# Nanobody mutations at the surface of a bacterial nucleotidyl transferase domain

The nanobody covered a surface built from a helix, neighboring strands and several loops, where exposed hydrophobic side chains lay among acidic and basic ones. This surface belonged to a bacterial polymerase nucleotidyl transferase domain-containing protein.

Target sequence: MISEQTIQQAAHLLGEAAKPAKVILFGSYARGDARESSDLDFLVIEPELRDKFNEMVRLRQVLRPLRVPVDILVYSQEEINQQQGACSTAVYWALREGRVLYDTAH

Starting nanobody (VHH): QVQLVESGGGLVQPGGSLRLSCVASGFTLPGDYIKSMGWFRQAPGKEREGLSLIYWRAGGLTSYSDSVKGRFTISRDNAKNTVYLQMNSLKPEDTAVYYCVAGVFVGGEYDFYWGQGTQVTVSS

Here is the predicted structure of the unmutated complex.
Amino acid sequence: MISEQTIQQAAHLLGEAAKPAKVILFGSYARGDARESSDLDFLVIEPELRDKFNEMVRLRQVLRPLRVPVDILVYSQEEINQQQGACSTAVYWALREGRVLYDTAH
Amino acid sequence: QVQLVESGGGLVQPGGSLRLSCVASGFTLPGDYIKSMGWFRQAPGKEREGLSLIYWRAGGLTSYSDSVKGRFTISRDNAKNTVYLQMNSLKPEDTAVYYCVAGVFVGGEYDFYWGQGTQVTVSS
């Protein structure tokens, strides 16, 4: 199981690399039902994004030294706003049940 | 060792369609798995541009860049470790080398692996 200290360190690294940004832990670690095989799931929200896919690749490199199983979703604030009314997406559930661990977007 | 092989590129007229495929192979351990696959492109003299991503877990969440949304469709076949990109309404501006990418958990690490690329040329 990945420790809370490591989770907080990962969120901080992502936030500092992406700032201004909001970093939300979601999935099993946020729900409290994580298992030994579970990945960390992070949603990173940035006010403006030129290329969210290149940003996702970049942020993955930032976490490489931690050697933890992690998945990163990256969205602009506008994309998040467009999805808030829709149900049944990973972003929807991240916003509903996630833990905000880093927030310099405001 | 994880390898990605693209196919389906070529010469096509404006307004035409192409379907790219990318097969991921080289998984040797029970704990290795694909987390996501997707497509990037790079035109001469331009920066690499991300186009689309599909997640391998149940639900198959997809995401698209604004530049291709509505014209390109990503899909997958999990049993074949294959991702597809259906490209419709092609324009000369879509001319580029198209790269497959995979987010893979291998040897205890999550990382992105890249194919060698396939050329797509849209020209009269």

All structures and effects on binding described here came from computation rather than experiment. Numbering is sequential along each chain and follows no antibody scheme. Each variant was made from, and compared with, the parent, meaning the best design up to that point.

## D to I at position 111

Mutating D to I at position 111, in CDR3, was predicted to destabilize the complex severely. D111 had formed a salt bridge with target R64, which isoleucine cannot do, and the variant had no reliable binding pose.

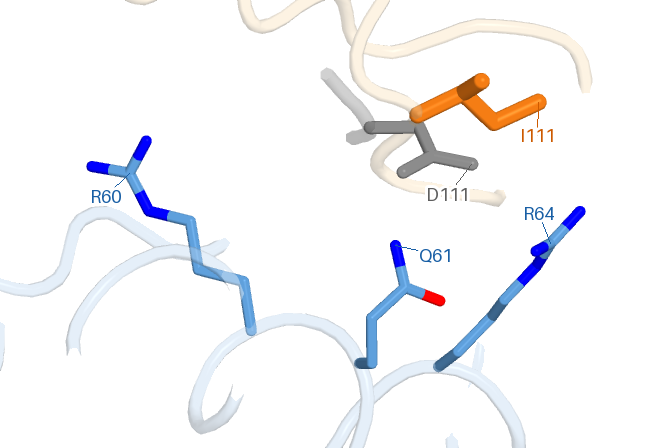
D to I at position 111, with the old side chain gray, the new one orange and target R60, Q61 and R64 blue. Each close-up shows one of several predicted models, with close polar atoms joined by dashes; only those that persist from model to model count as bonds in the text.

## Y to R at position 110

Predicted affinity fell sharply with Y to R at position 110. This CDR3 tyrosine had rested against target R60 and formed a backbone hydrogen bond with it. The variant could not be placed confidently, perhaps because target R60 and R64 repelled the added positive charge.

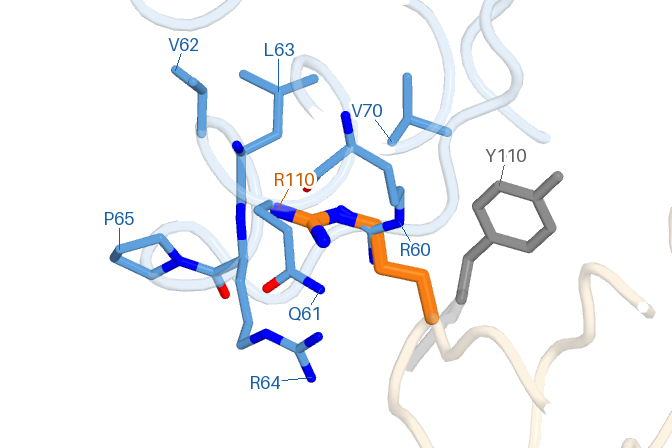
Y to R at position 110, superposed on the parent's pose, with target R60, R64 and V70.

## L to H at position 53 and F to L at position 105

The variant combining L to H at position 53 with F to L at position 105 scored far below the parent. L53 in CDR2 had contacted target F53 and M56, and F105 in CDR3 had met target P69. No dependable pose emerged, and with two hydrophobic contacts altered, this variant alone could not assign the cause.

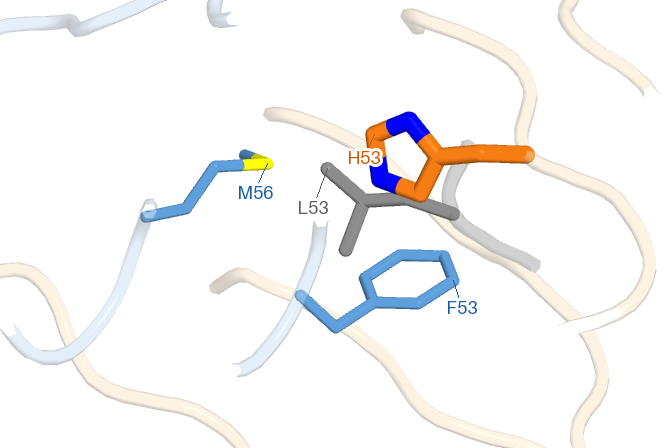
L to H at position 53, with target F53 and M56.

## Y to V at position 55

Changing Y to V at position 55, in CDR2, left predicted affinity about the same, and the parent was kept. Tyrosine had lain against target D71 and L73, whereas valine made no stable contact. Binder S63 also lost its hydrogen bond to target K52, so these interactions appeared dispensable in this parent.

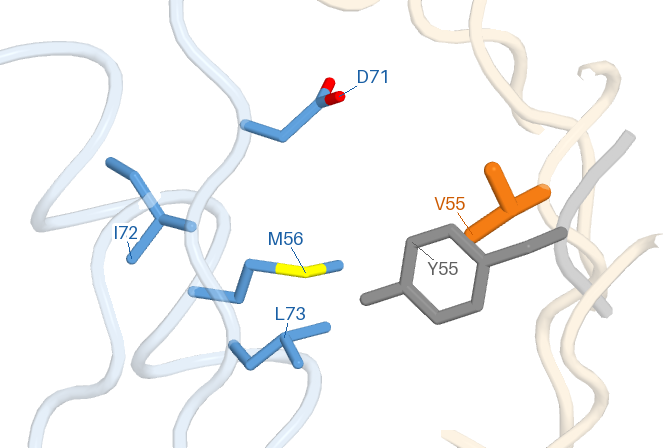
Y to V at position 55, with target M56, D71, I72 and L73.

## F to L at position 105

On its own, F to L at position 105 was predicted to destabilize the complex greatly. No convincing pose remained, suggesting that leucine could not replace the broad ring against target P69. This mutation was enough to account for the earlier double variant's decline, leaving the effect of histidine at position 53 unknown.

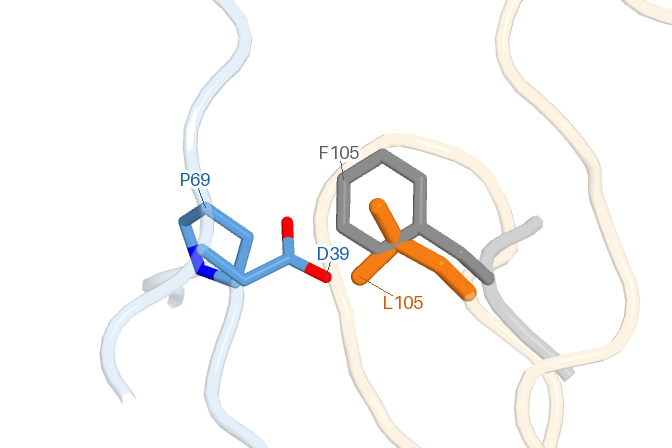
F to L at position 105, superposed on the parent's pose, with target D39 and P69.

## R to N at position 57

With R to N at position 57, in CDR2, the variant scored far below the parent and its placement became uncertain. R57 had only grazed target D39. Longer-range charge attraction may have mattered, but that slight contact did not explain so large a loss.

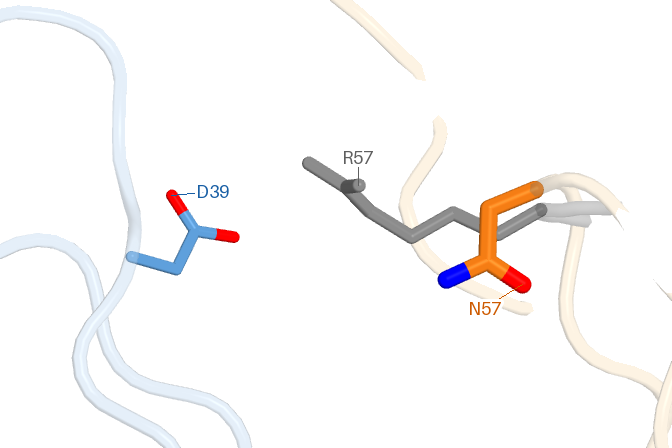
R to N at position 57, with target D39.

## L to H at position 61 and F to D at position 112

Predicted affinity rose when L to H at position 61 accompanied F to D at position 112, and both were carried forward. In CDR2, leucine had scarcely reached target L73 and A90, while histidine packed against both and hydrogen-bonded to target Y75. In CDR3, phenylalanine's packing with target M56, V57 and R60 gave way to aspartate's salt bridge with R60 and hydrogen bond to Q61. Binder F105 also gained contact with target V68. Better polar pairing may have helped, but neither mutation could be credited alone.

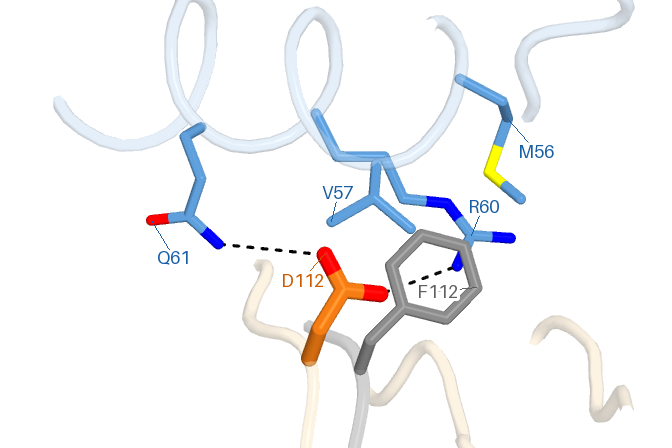
F to D at position 112, with target M56, V57, R60 and Q61.

## F to R at position 105 and Y to I at position 110

Together, F to R at position 105 and Y to I at position 110 lowered predicted affinity steeply. F105 had covered target R67, V68 and P69, while Y110 had contacted target V70 and hydrogen-bonded to R60. Losing either ring, or adding positive charge near these arginines, could explain the lack of a credible pose.

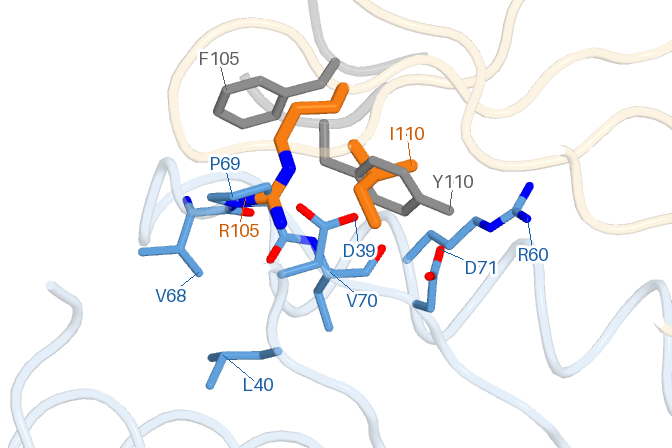
F to R at position 105 and Y to I at position 110, superposed on the parent's pose, with target R60, V68, P69 and V70.

## K to W at position 35

The CDR1 mutation K to W at position 35 scored far below the parent. Lysine had formed salt bridges with target D39 and D71. Tryptophan instead met target F26 and A90 in a shifted pose that also rearranged the contacts of binder Y33, Y55 and R57. A bulky neutral ring seemed poorly suited to this acidic patch.

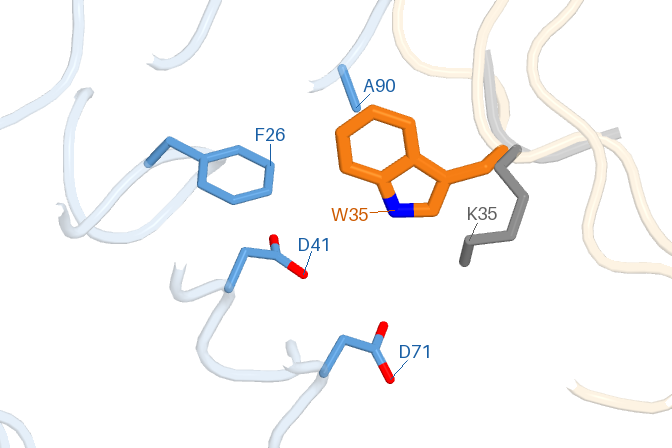
K to W at position 35, with the parent superposed on the new pose, beside target F26, D41, D71 and A90.

## F to L at position 105, alongside H61 and D112

Repeated in the current parent, F to L at position 105 caused another large fall in predicted affinity. Without the ring spanning target R67, V68 and P69, the binder had no well-defined placement, again suggesting that hydrophobicity alone was insufficient.

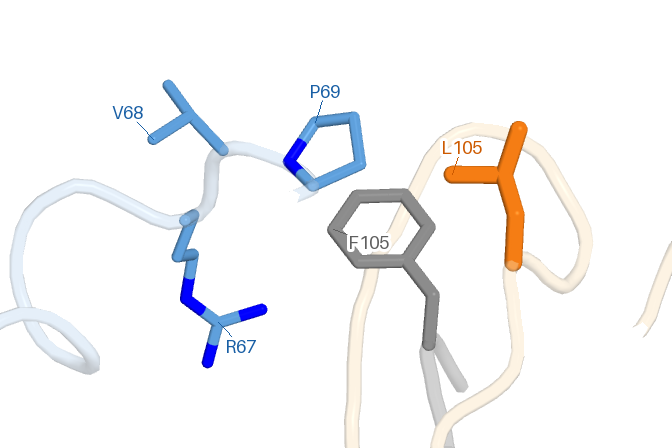
F to L at position 105, with target R67, V68 and P69.

## Y to I at position 33

Mutating Y to I at position 33, in CDR1, was predicted to stabilize the complex, and this variant became the parent. Tyrosine's hydrogen bond to target D39 disappeared, and isoleucine found no lasting partner. Binder K35 also lost its contact with target V70 and its salt bridge to target D71. These losses did not explain the improvement.

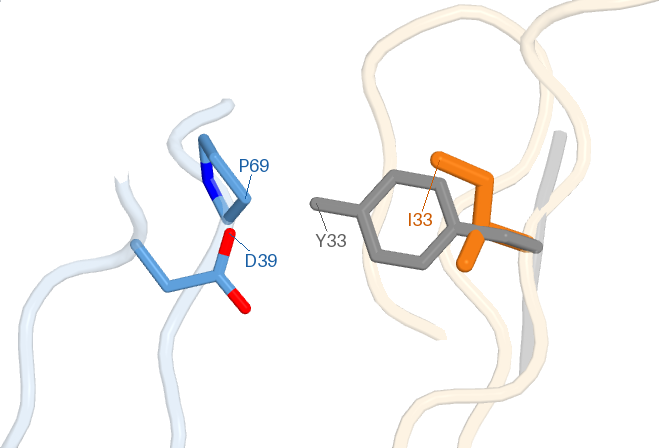
Y to I at position 33, with target D39 and P69.

## H to F at position 61

The variant with H to F at position 61 scored about level with the parent and was set aside. Phenylalanine preserved the packing against target L73 and A90 but lacked the hydrogen bond to Y75, suggesting that this bond added little net benefit.

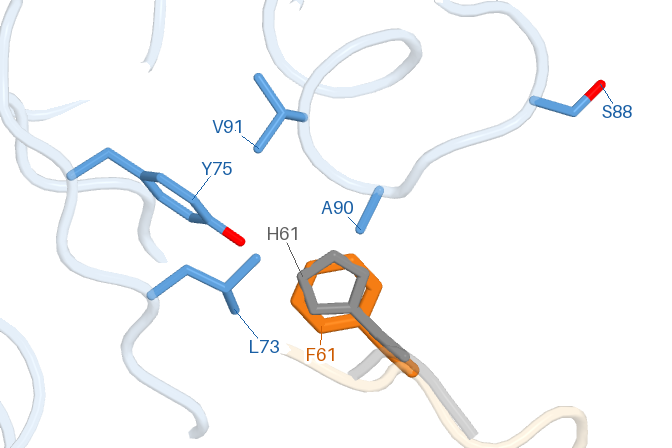
H to F at position 61, with target L73, Y75 and A90.

## A to L at position 58

With A to L at position 58, in CDR2, the variant scored above the parent and replaced it. Alanine had made no consistent contact, whereas leucine reached target F26 and D71. Binder Y110 also gained a backbone hydrogen bond to target R64. The longer side chain probably helped by burying more nonpolar surface.

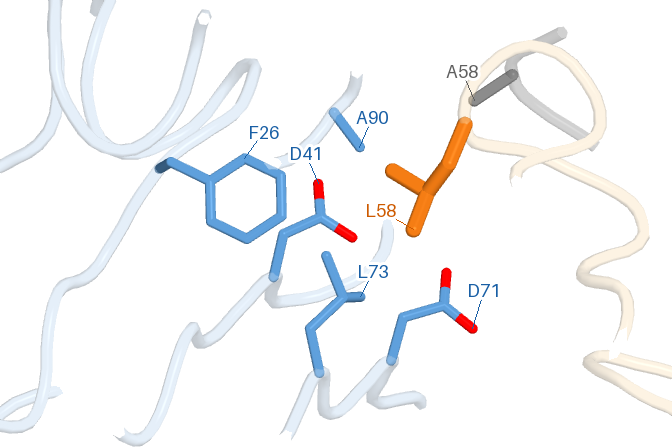
A to L at position 58, with target F26, D71 and L73.

## T to Q at position 62

Predicted affinity hardly moved with T to Q at position 62, in CDR2, and threonine stayed. Both side chains only brushed target Y75, consistent with a peripheral site. Binder Y110 lost its backbone hydrogen bond to target R64 at no evident cost.

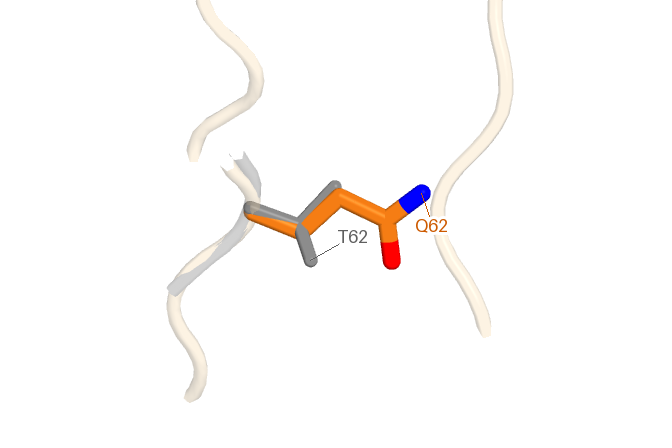
T to Q at position 62, with no target residue near enough to draw.

## Y to I at position 55

Changing Y to I at position 55 was predicted to destabilize the complex. Isoleucine still touched target D71 and L73 but lost tyrosine's packing against target I72 and hydrogen bond to its backbone. Binder S63 lost hydrogen bonds to target K52 and Y75, although binder R57 gained salt bridges to target D41 and D71. Valine had been tolerated before Y55 engaged I72, so tyrosine's value may have depended on the parent.

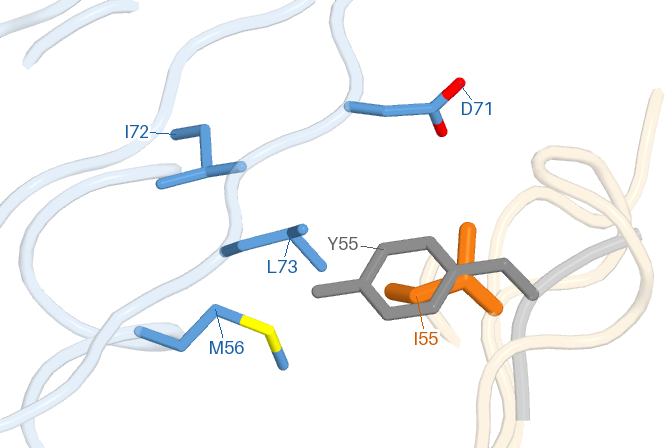
Y to I at position 55, with target D71, I72 and L73.

## G to R at position 107 and D to N at position 112

Pairing G to R at position 107 with D to N at position 112 left predicted affinity similar, and neither CDR3 mutation was kept. Arginine formed a backbone hydrogen bond with target R67, which glycine had merely skimmed. Asparagine exchanged aspartate's salt bridge to target R60 for packing and hydrogen bonds with target V57 and R60.

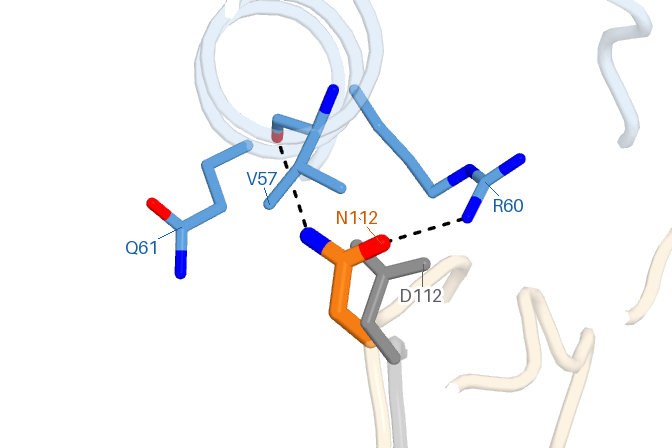
D to N at position 112 in the double variant, with target V57, R60 and Q61.

## D to N at position 112

Alone, D to N at position 112 also scored on a par with the parent, which was retained. Hydrogen bonds to target R60 and the V57 backbone, with packing against both, apparently offset the missing salt bridge. A negative charge therefore seemed optional here.

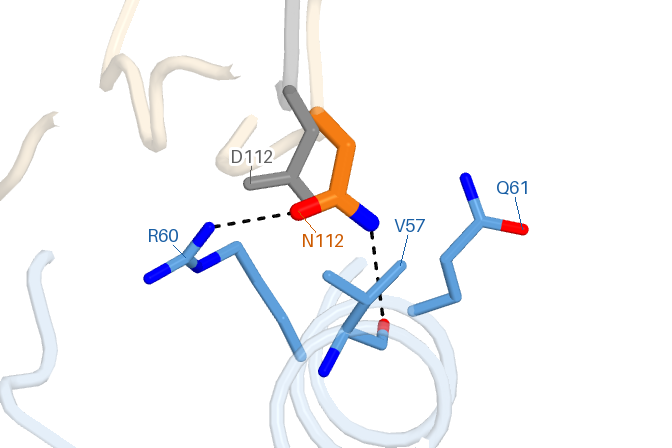
D to N at position 112, with target V57, R60 and Q61.

## L to I at position 53 and E to S at position 109

Combining L to I at position 53 with E to S at position 109 made little difference to predicted stability, and neither was adopted. Isoleucine maintained leucine's hydrophobic contacts with target F53 and M56. In CDR3, serine hydrogen-bonded to target R64, replacing glutamate's salt bridge to R67. New salt bridges from binder R57 to target D41 and D71 may have compensated.

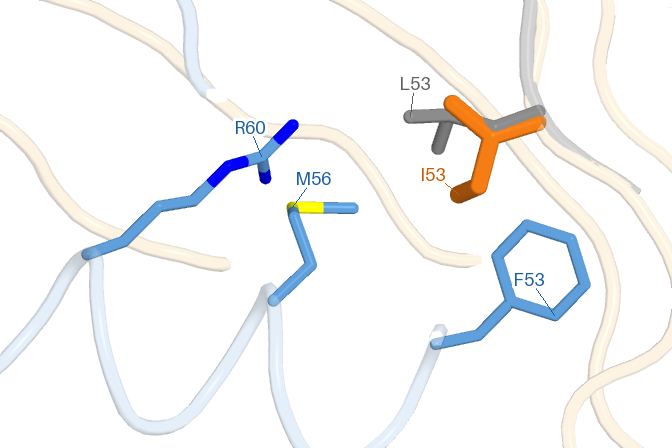
L to I at position 53, with target F53, M56 and R60.

## H to A at position 61 and Y to Q at position 110

The variant carrying H to A at position 61 and Y to Q at position 110 scored about the same as the parent and did not replace it. Alanine gave up histidine's contacts with target L73 and Y75 and hardly reached A90. Glutamine preserved tyrosine's packing against target R60 and V70 and the backbone-mediated hydrogen bonds with R64 and V70, suggesting that a ring was not essential at position 110.

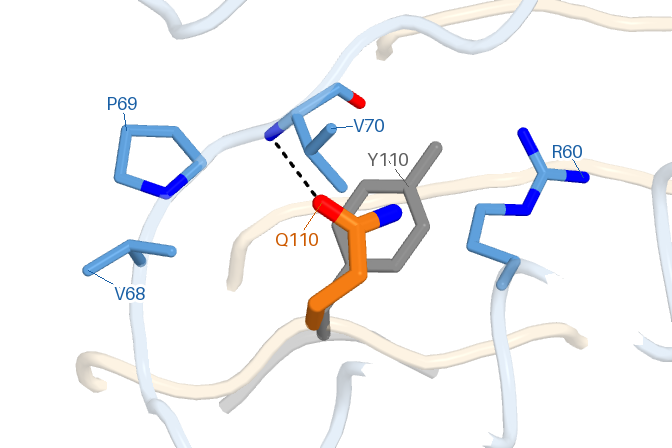
Y to Q at position 110, with target R60, V68, P69 and V70.

## The resulting design and the target's preferences

The best design scored far above the start. It carried Y to I at position 33, A to L at position 58, L to H at position 61 and F to D at position 112.

Final sequence: QVQLVESGGGLVQPGGSLRLSCVASGFTLPGDIIKSMGWFRQAPGKEREGLSLIYWRLGGHTSYSDSVKGRFTISRDNAKNTVYLQMNSLKPEDTAVYYCVAGVFVGGEYDDYWGQGTQVTVSS

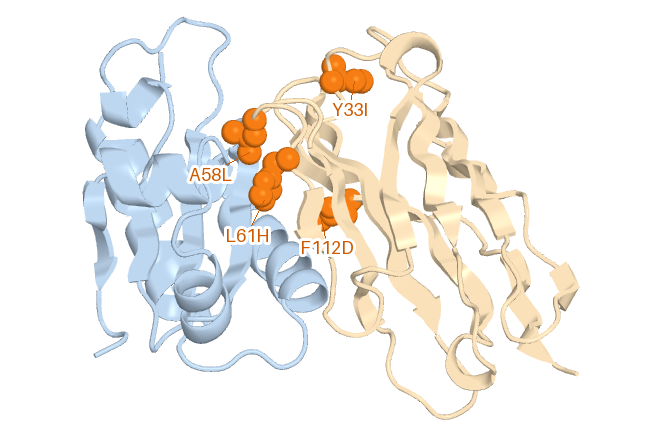
The final complex, with the target pale blue, the binder pale orange and side chains that differ from the start as orange spheres.

The predictions favored a binder that matched both charged regions of the target, with basic K35 and R57 near target D39 and acidic D111 opposite target R64. They also favored aromatic F105 on the target loop around P69, hydrophobic L58 against target F26 and, in the later parent, Y55 along the target strand at I72. Binder F40 and W114 contacted the target helix in the starting and final models, but these framework residues were never varied.

Other binder positions appeared more permissive, although some were varied only in pairs. Position 53 accepted leucine or isoleucine, position 110 tyrosine or glutamine, and position 112 aspartate or asparagine, while positions 61, 62, 107 and 109 tolerated changes in size or polarity. The predictions argued against removing the charges at positions 35, 57 and 111, replacing the ring at position 105, placing isoleucine at position 55, or setting arginine at position 110 beside the target's own arginines.